Researcher: This site mixes exposed hydrophobic side chains with charged ones and open backbone edges, so a binder has to cover greasy surface without stranding polar groups. The target is a DUF1482 family protein from Enterobacterales, possibly one domain of it, and the binder is a nanobody.

Target: MISMFVLVGSLCLTNQEGQNVCRPEALLTFENAELCASGMNNVINGKLSRREPALSAKEIIEKYHLRCTEAPMVTEGELQHELK

Starting nanobody: QLQLVESGGGLVQAGGSMRLSCAASGSIINKAMGWHRQAPGKQRELVAAIVIDLIYYDDSVKGRFTISRDNTKNTVYLQMNSLKVEDTAVYYCARLDLRGGIVYFYWGQGTQVTVSS

Co-folded model of the target and the binder:
């Protein structure tokens, strides 16, 4: 099993019952922690969609709970067996 | 059973433009979708990604490439402008899912982009 560094964010959606449900989602993967930190800064300093108000870097991190974490990775479309 | 199918690649002169498309067999709403590329003799590298309102570009393409999506067609696009010879690569559409602490990575078969001088 191959591990990667993953930029993770929290996505919050309102379900049909009106409840706000948040879950973690993988945004990007990187080979090492340094690349993940650089990628997070790239996302933070990039332009947001026209639908979002202008947010500071701190506000983006807090809104999406951005973090880098190490996680195992599986390529579903490529392997039916374990990765080597 | 997610399938990702890239199209739109080909030969283009330096300075030119090209648009890649990636059709997904399922919904892409709220999913991390992106483009990677692999040049001959190099490792595959992330080019651009989009999830909800967050967009990422590699520094080598920032200002020249634009990622976008059409949720009603389950399609992601990469508009490539001011193309350079060093942009020559196979471009892969990718999707990430995080389930149970494991990242599931889906790739398309790729589309060749060749930039000639």
């Amino acid at each position: 099993m191959i591990s990667m560094f993953v930029l993770v964010g929290s996505l919050c959606l309102t379900n049909q019952e009106g409840q706000n449900v948040c879950r973690p989602e993988a945004l990007l993967t990187f080979e090492n922690a340094e690349l993940c930190a650089s990628g997070m800064n790239n996302v933070i300093n990039g332009k947001l969609s026209r639908r979002e108000p202008a947010l500071s870097a701190k506000e983006i991190i807090e809104k999406y709970h951005l973090r880098c974490t190490e996680a195992p990775m599986v390529t579903e479309g490529e392997l039916q067996h374990e990765l080597k | 059973q997610l399938q990702l199918v890239e199209s739109g690649g080909g030969l283009v002169q330096a300075g030119g433009s090209m648009r890649l498309s990636c059709a997904a067999s399922g919904s892409i709403i709220n999913k991390a979708m992106g483009w990677h590329r692999q040049a001959p003799g190099k490792q595959r590298e992330l080019v651009a990604a989009i999830v909800i309102d967050l967009i990422y570009y590699d520094d080598s393409v920032k200002g020249r490439f634009t990622i976008s999506r059409d949720n009603t067609k389950n399609t992601v696009y990469l508009q490539m402008n001011s193309l350079k010879v060093e942009d020559t690569a196979v471009y892969y559409c990718a999707r990430l899912d995080l389930r149970g602490g494991i990242v599931y990575f889906y790739w398309g078969q790729g589309t060749q982009v060749t930039v000639s001088s």

Modeller: All structures and binding outcomes here are computed predictions, not measurements. Numbering is sequential along each chain, with no antibody scheme. Every replacement is in the binder and is compared with the working design, the best so far.

Researcher: Would Val103Leu, in CDR3, disrupt binding?

Modeller: Yes, predicted binding weakens. Valine sits against target Val6 and Met73 while its backbone hydrogen-bonds to that of target Pro72 and Val74. The leucine variant cannot be placed reliably. Valine's beta-branched shape may better suit this strand-like pairing.

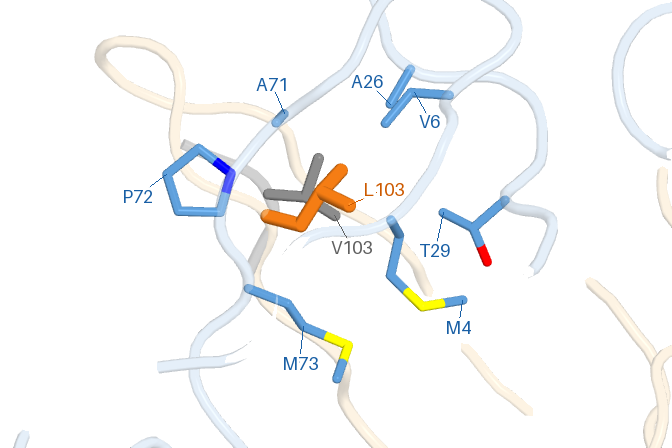
Val103Leu near target Val6, Pro72 and Met73, with the old side chain gray, the new one orange and target residues blue. Only one of the repeated predictions is pictured each time, with dashes for its possible hydrogen bonds; the text counts only contacts that most of the models share.

Researcher: True or false: Ala32Ile, in CDR1, would cost some binding.

Modeller: True, and the predicted loss is large. Alanine rests on target Leu27, and with isoleucine no dependable arrangement emerges. There is probably too little room for a branched side chain.

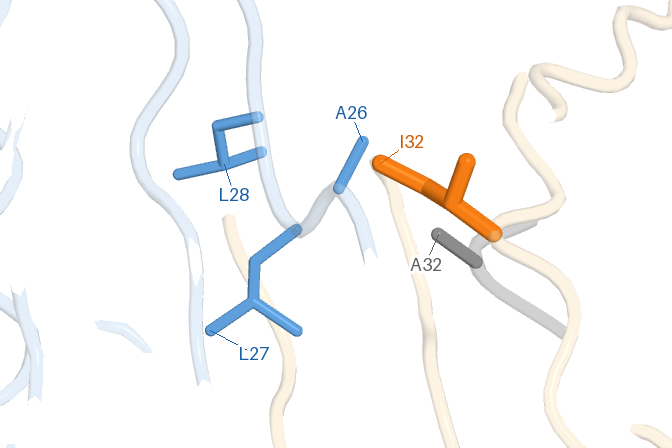
Ala32Ile beside target Ala26, Leu27 and Leu28.

Researcher: Is the effect of Ala32Ser on affinity positive, negative, or null?

Modeller: Positive, as predicted here. Serine keeps the contact with target Leu27 and adds a hydrogen bond to its backbone, apparently satisfying a polar group with little added bulk. Ala32Ser enters the working design.

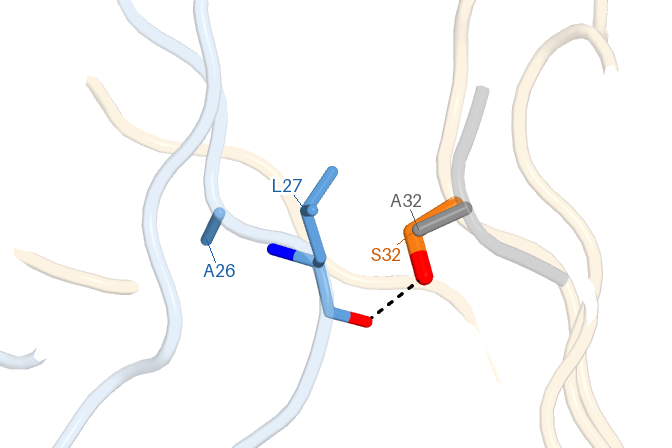
Ala32Ser beside target Ala26 and Leu27.

Researcher: Would Ile55Thr, in CDR2, disrupt binding?

Modeller: No, modelled binding looks undisturbed. Isoleucine leans on target Arg50, whereas threonine only grazes target Asn42, Val43 and Arg50. That packing seems dispensable, but without a gain, isoleucine stays.

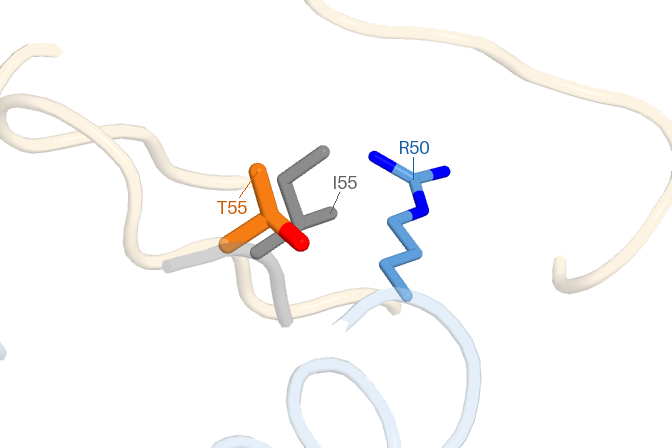
Ile55Thr near target Arg50.

Researcher: True or false: Leu96Ile, in CDR3, would cost some binding.

Modeller: True, predicted binding drops. Leucine spans target Ala26, Leu28 and Thr29, while isoleucine keeps only Leu28. Contacts elsewhere go too, including binder Val103 against target Ala26. The side chains are isomers, so the branch position probably matters.

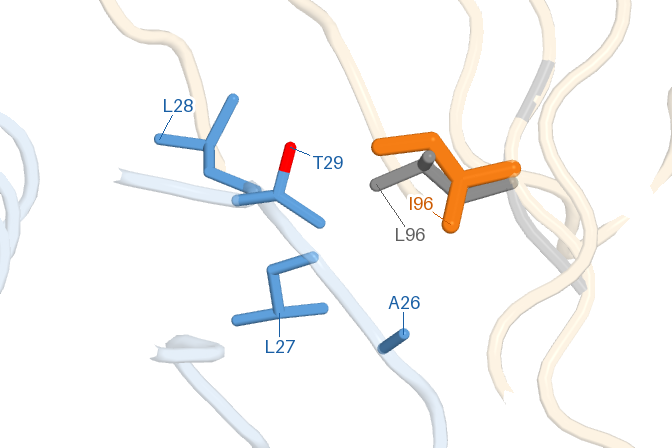
Leu96Ile against target Ala26, Leu28 and Thr29.

Researcher: Is the effect of Leu54Trp, in CDR2, positive, negative, or null?

Modeller: Negative for computed affinity. Leucine meets target Val43 and Tyr64, and tryptophan also reaches target Leu11, Leu27, Leu48 and Leu66. However, binder Asn30 leaves target Leu11, and binder Lys31 loses its salt bridge to target Glu25. The large ring may make its contacts at CDR1's expense.

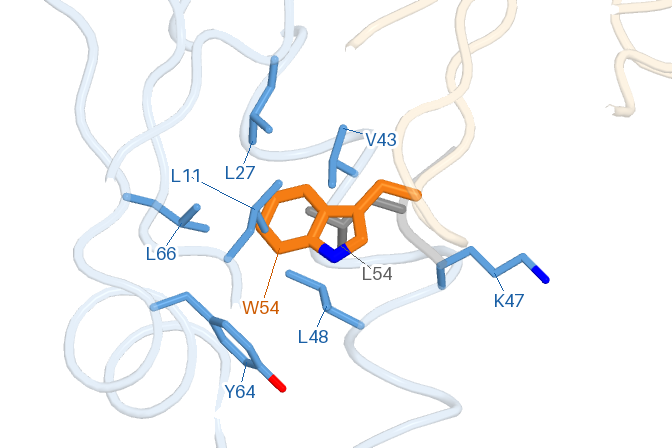
Leu54Trp among target Leu11, Leu27, Val43 and Tyr64.

Researcher: Would Leu96Val disrupt binding?

Modeller: Yes, severely, in the prediction. Leucine's fit against target Ala26, Leu28 and Thr29 gives way to an uncertain complex. Valine branches early like isoleucine and is shorter still, which plausibly compounds the problem.

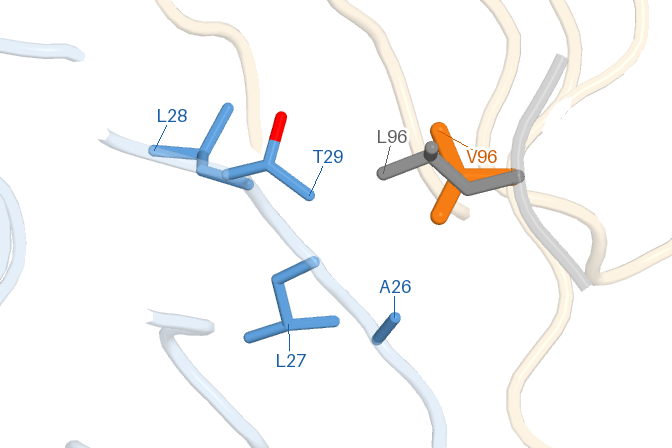
Leu96Val near target Ala26, Leu28 and Thr29.

Researcher: True or false: Ile55Gln would cost some binding.

Modeller: False; predicted binding is retained. Glutamine merely brushes target Asn42, Val43 and Arg50, giving up the packing on Arg50. Salt bridges elsewhere lapse, while binder Asp53 gains contact with target Tyr64. Again, this position appears not to need a hydrophobic group.

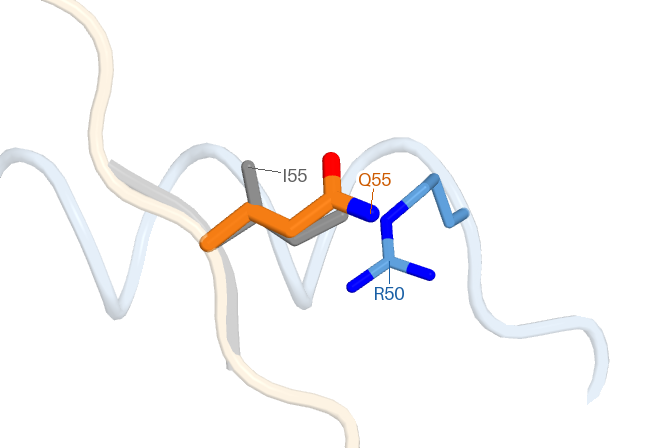
Ile55Gln near target Arg50.

Researcher: Is the effect of Val51Lys, in CDR2, positive, negative, or null?

Modeller: Strongly negative, as modelled. Valine lies against target Leu27, and the lysine variant finds no convincing placement. A long, charged side chain is probably hard to accommodate against that nonpolar surface.

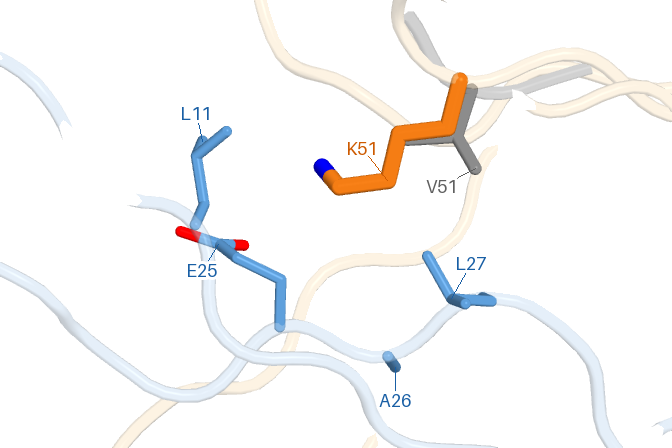
Val51Lys near target Leu11, Glu25 and Leu27.

Researcher: Would Tyr106Thr, in CDR3, disrupt binding?

Modeller: No, predicted binding holds steady. Packing against target Glu76 becomes a hydrogen bond to it, and binder Arg99 gains a salt bridge there. Losses elsewhere, including binder Asp53's salt bridge to target Arg51, may offset this. Tyrosine stays.

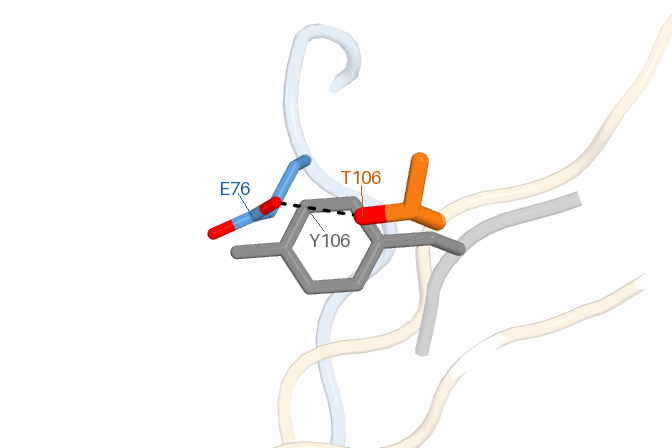
Tyr106Thr beside target Glu76.

Researcher: True or false: Leu54Asn would cost some binding.

Modeller: True, much of the predicted binding is lost, and the complex becomes unreliable. Leucine covers target Val43 and Tyr64. Asparagine is similar in size, but its amide would likely shed water without good partners in this largely hydrophobic patch.

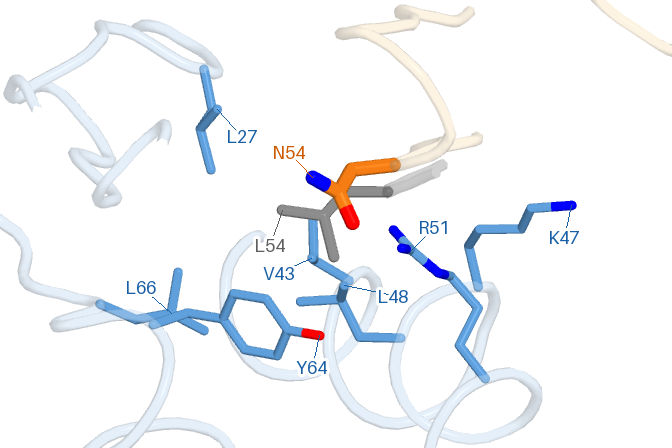
Leu54Asn among target Val43, Leu48, Tyr64 and Leu66.

Researcher: Is the effect of Ser32Lys positive, negative, or null?

Modeller: Sharply negative for predicted affinity. Serine touches target Leu27 and bonds to its backbone, whereas lysine leaves the binder's position unresolved. Together with isoleucine, this suggests a size limit.

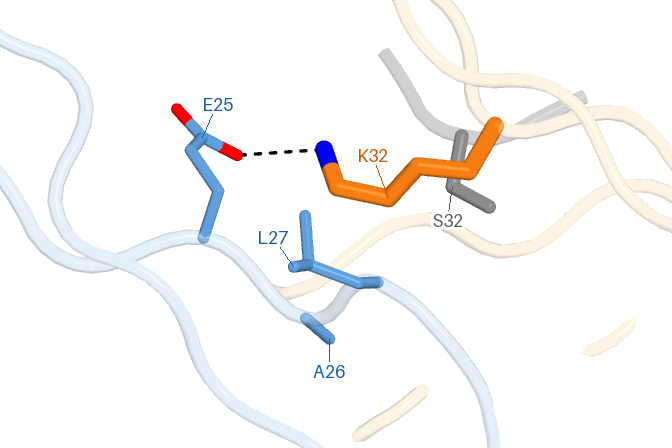
Ser32Lys near target Glu25, Ala26 and Leu27.

Researcher: Would Ile55Trp disrupt binding?

Modeller: No, computed binding is about the same. Tryptophan rests on target Arg50 as isoleucine does, while binder Asp53 trades its salt bridge with target Arg51 for contacts with target Lys47 and Tyr64. There seems to be room for bulk, but no reward.

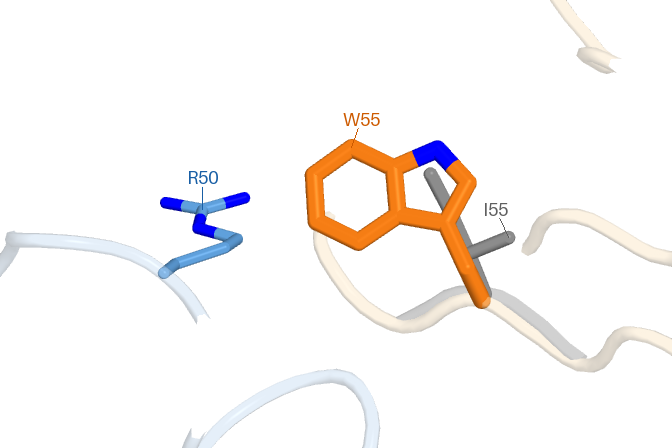
Ile55Trp against target Arg50.

Researcher: True or false: Leu96Ala would cost some binding.

Modeller: True, the expected loss is large. Alanine scarcely reaches target Ala26 and loses target Leu28 and Thr29. A methyl group presumably cannot fill the space that leucine occupies.

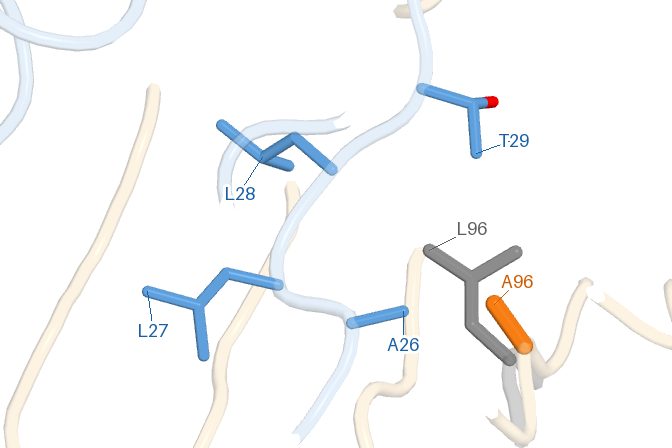
Leu96Ala near target Ala26, Leu28 and Thr29.

Researcher: Is the effect of Ile55Glu positive, negative, or null?

Modeller: Null, in the prediction. Glutamate turns the packing on target Arg50 into a salt bridge, while binder Asp53 loses its own to target Arg51. Swapping ion pairs may yield little net benefit, and isoleucine remains.

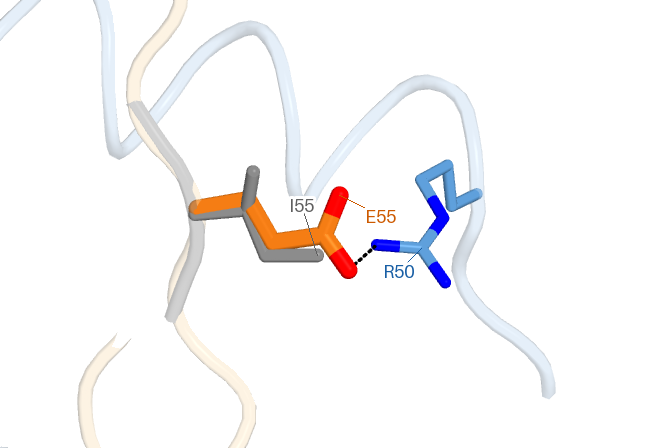
Ile55Glu beside target Arg50.

Researcher: Would Leu98Trp, in CDR3, disrupt binding?

Modeller: No, modelled binding looks unchanged. Tryptophan keeps leucine's contacts with target Pro24, Glu25 and Ala26 and adds target Val6, Val8 and Ala71. The contacts don't explain why the wider coverage brings no gain. Leucine stays.

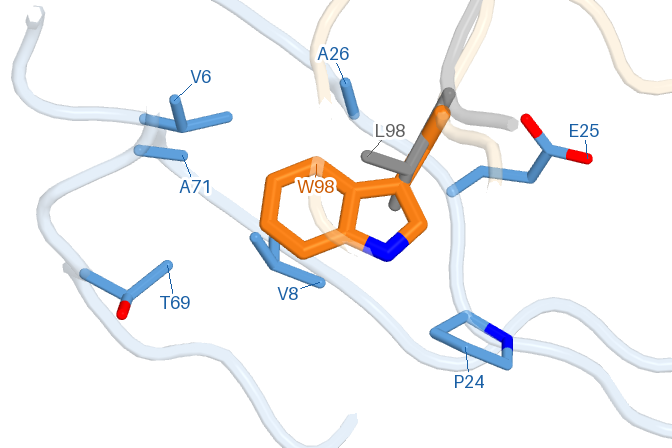
Leu98Trp among target Val6, Val8, Pro24, Ala26 and Ala71.

Researcher: True or false: Phe105Arg, in CDR3, would cost some binding.

Modeller: False; predicted binding improves greatly. Phenylalanine touches target Met73 and Thr75, with backbone hydrogen bonds to target Val74 and Glu76. Arginine retains only the Met73 contact, so the contacts don't account for the gain. Positive charge might suit this acidic stretch of the target, but no salt bridge from the arginine appears. Phe105Arg joins the working design.

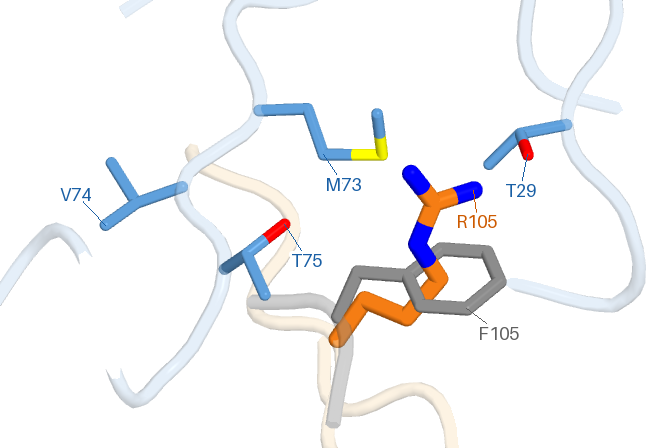
Phe105Arg near target Met73, Val74 and Thr75.

Researcher: Is the effect of Tyr104Ile, its CDR3 neighbour, positive, negative, or null?

Modeller: Null for predicted affinity. Tyrosine lies on target Val74 and Leu79, isoleucine on target Glu76 and Leu79. Either seems to supply enough nonpolar surface, so tyrosine is kept.

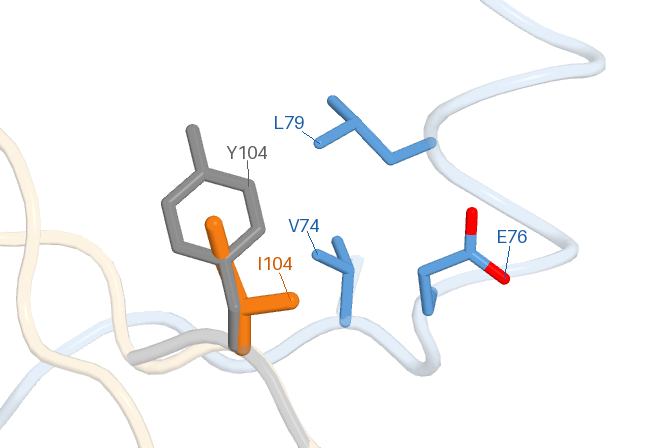
Tyr104Ile near target Val74, Glu76 and Leu79.

Researcher: Would Val51Ala disrupt binding?

Modeller: No, predicted binding is preserved. Alanine still touches target Leu27, so this position appears to accept a smaller nonpolar group, though not lysine. Valine remains.

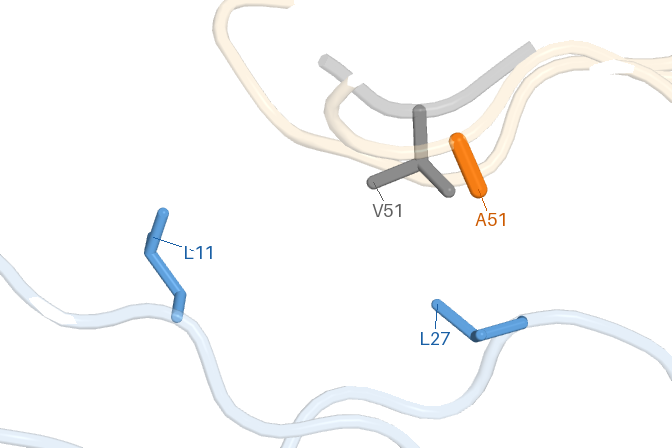
Val51Ala near target Leu11 and Leu27.

Researcher: Which design comes out best overall?

Modeller: Ala32Ser/Phe105Arg, which is predicted to bind far better than the start, although confidence in its interface is only moderate.

Its sequence: QLQLVESGGGLVQAGGSMRLSCAASGSIINKSMGWHRQAPGKQRELVAAIVIDLIYYDDSVKGRFTISRDNTKNTVYLQMNSLKVEDTAVYYCARLDLRGGIVYRYWGQGTQVTVSS

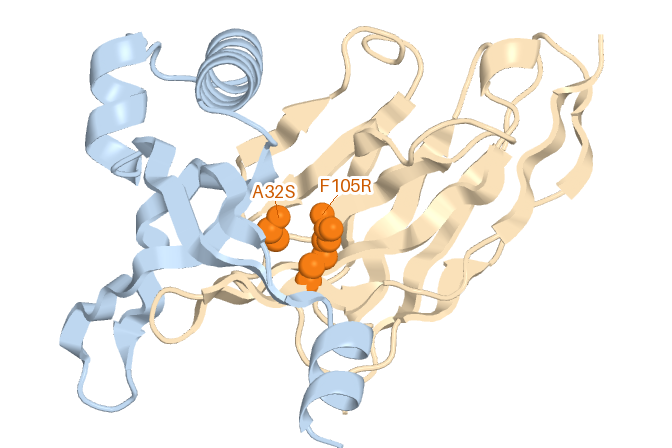
The whole final complex, with the target pale blue, the binder pale orange and the Ala32Ser/Phe105Arg side chains as orange spheres.

Researcher: What does this target want from a binder?

Modeller: The predictions favor a close fit along target Ala26 to Thr29: leucine at binder position 96, a small nonpolar residue at 51, and serine at 32 to hydrogen-bond with the target backbone. They also favor binder Leu54 against target Val43 and Tyr64, binder Val103 pairing with the backbone of target Pro72 and Val74, and binder Arg105 beside target Met73.

They disfavor bulk at binder position 32, lysine at 51, asparagine or tryptophan at 54, leucine at 103, and shorter or beta-branched side chains at 96. Binder position 55 accepts varied chemistry, and 98, 104 and 106 each tolerate the one replacement tried. Extra contacts alone do not ensure stronger predicted binding.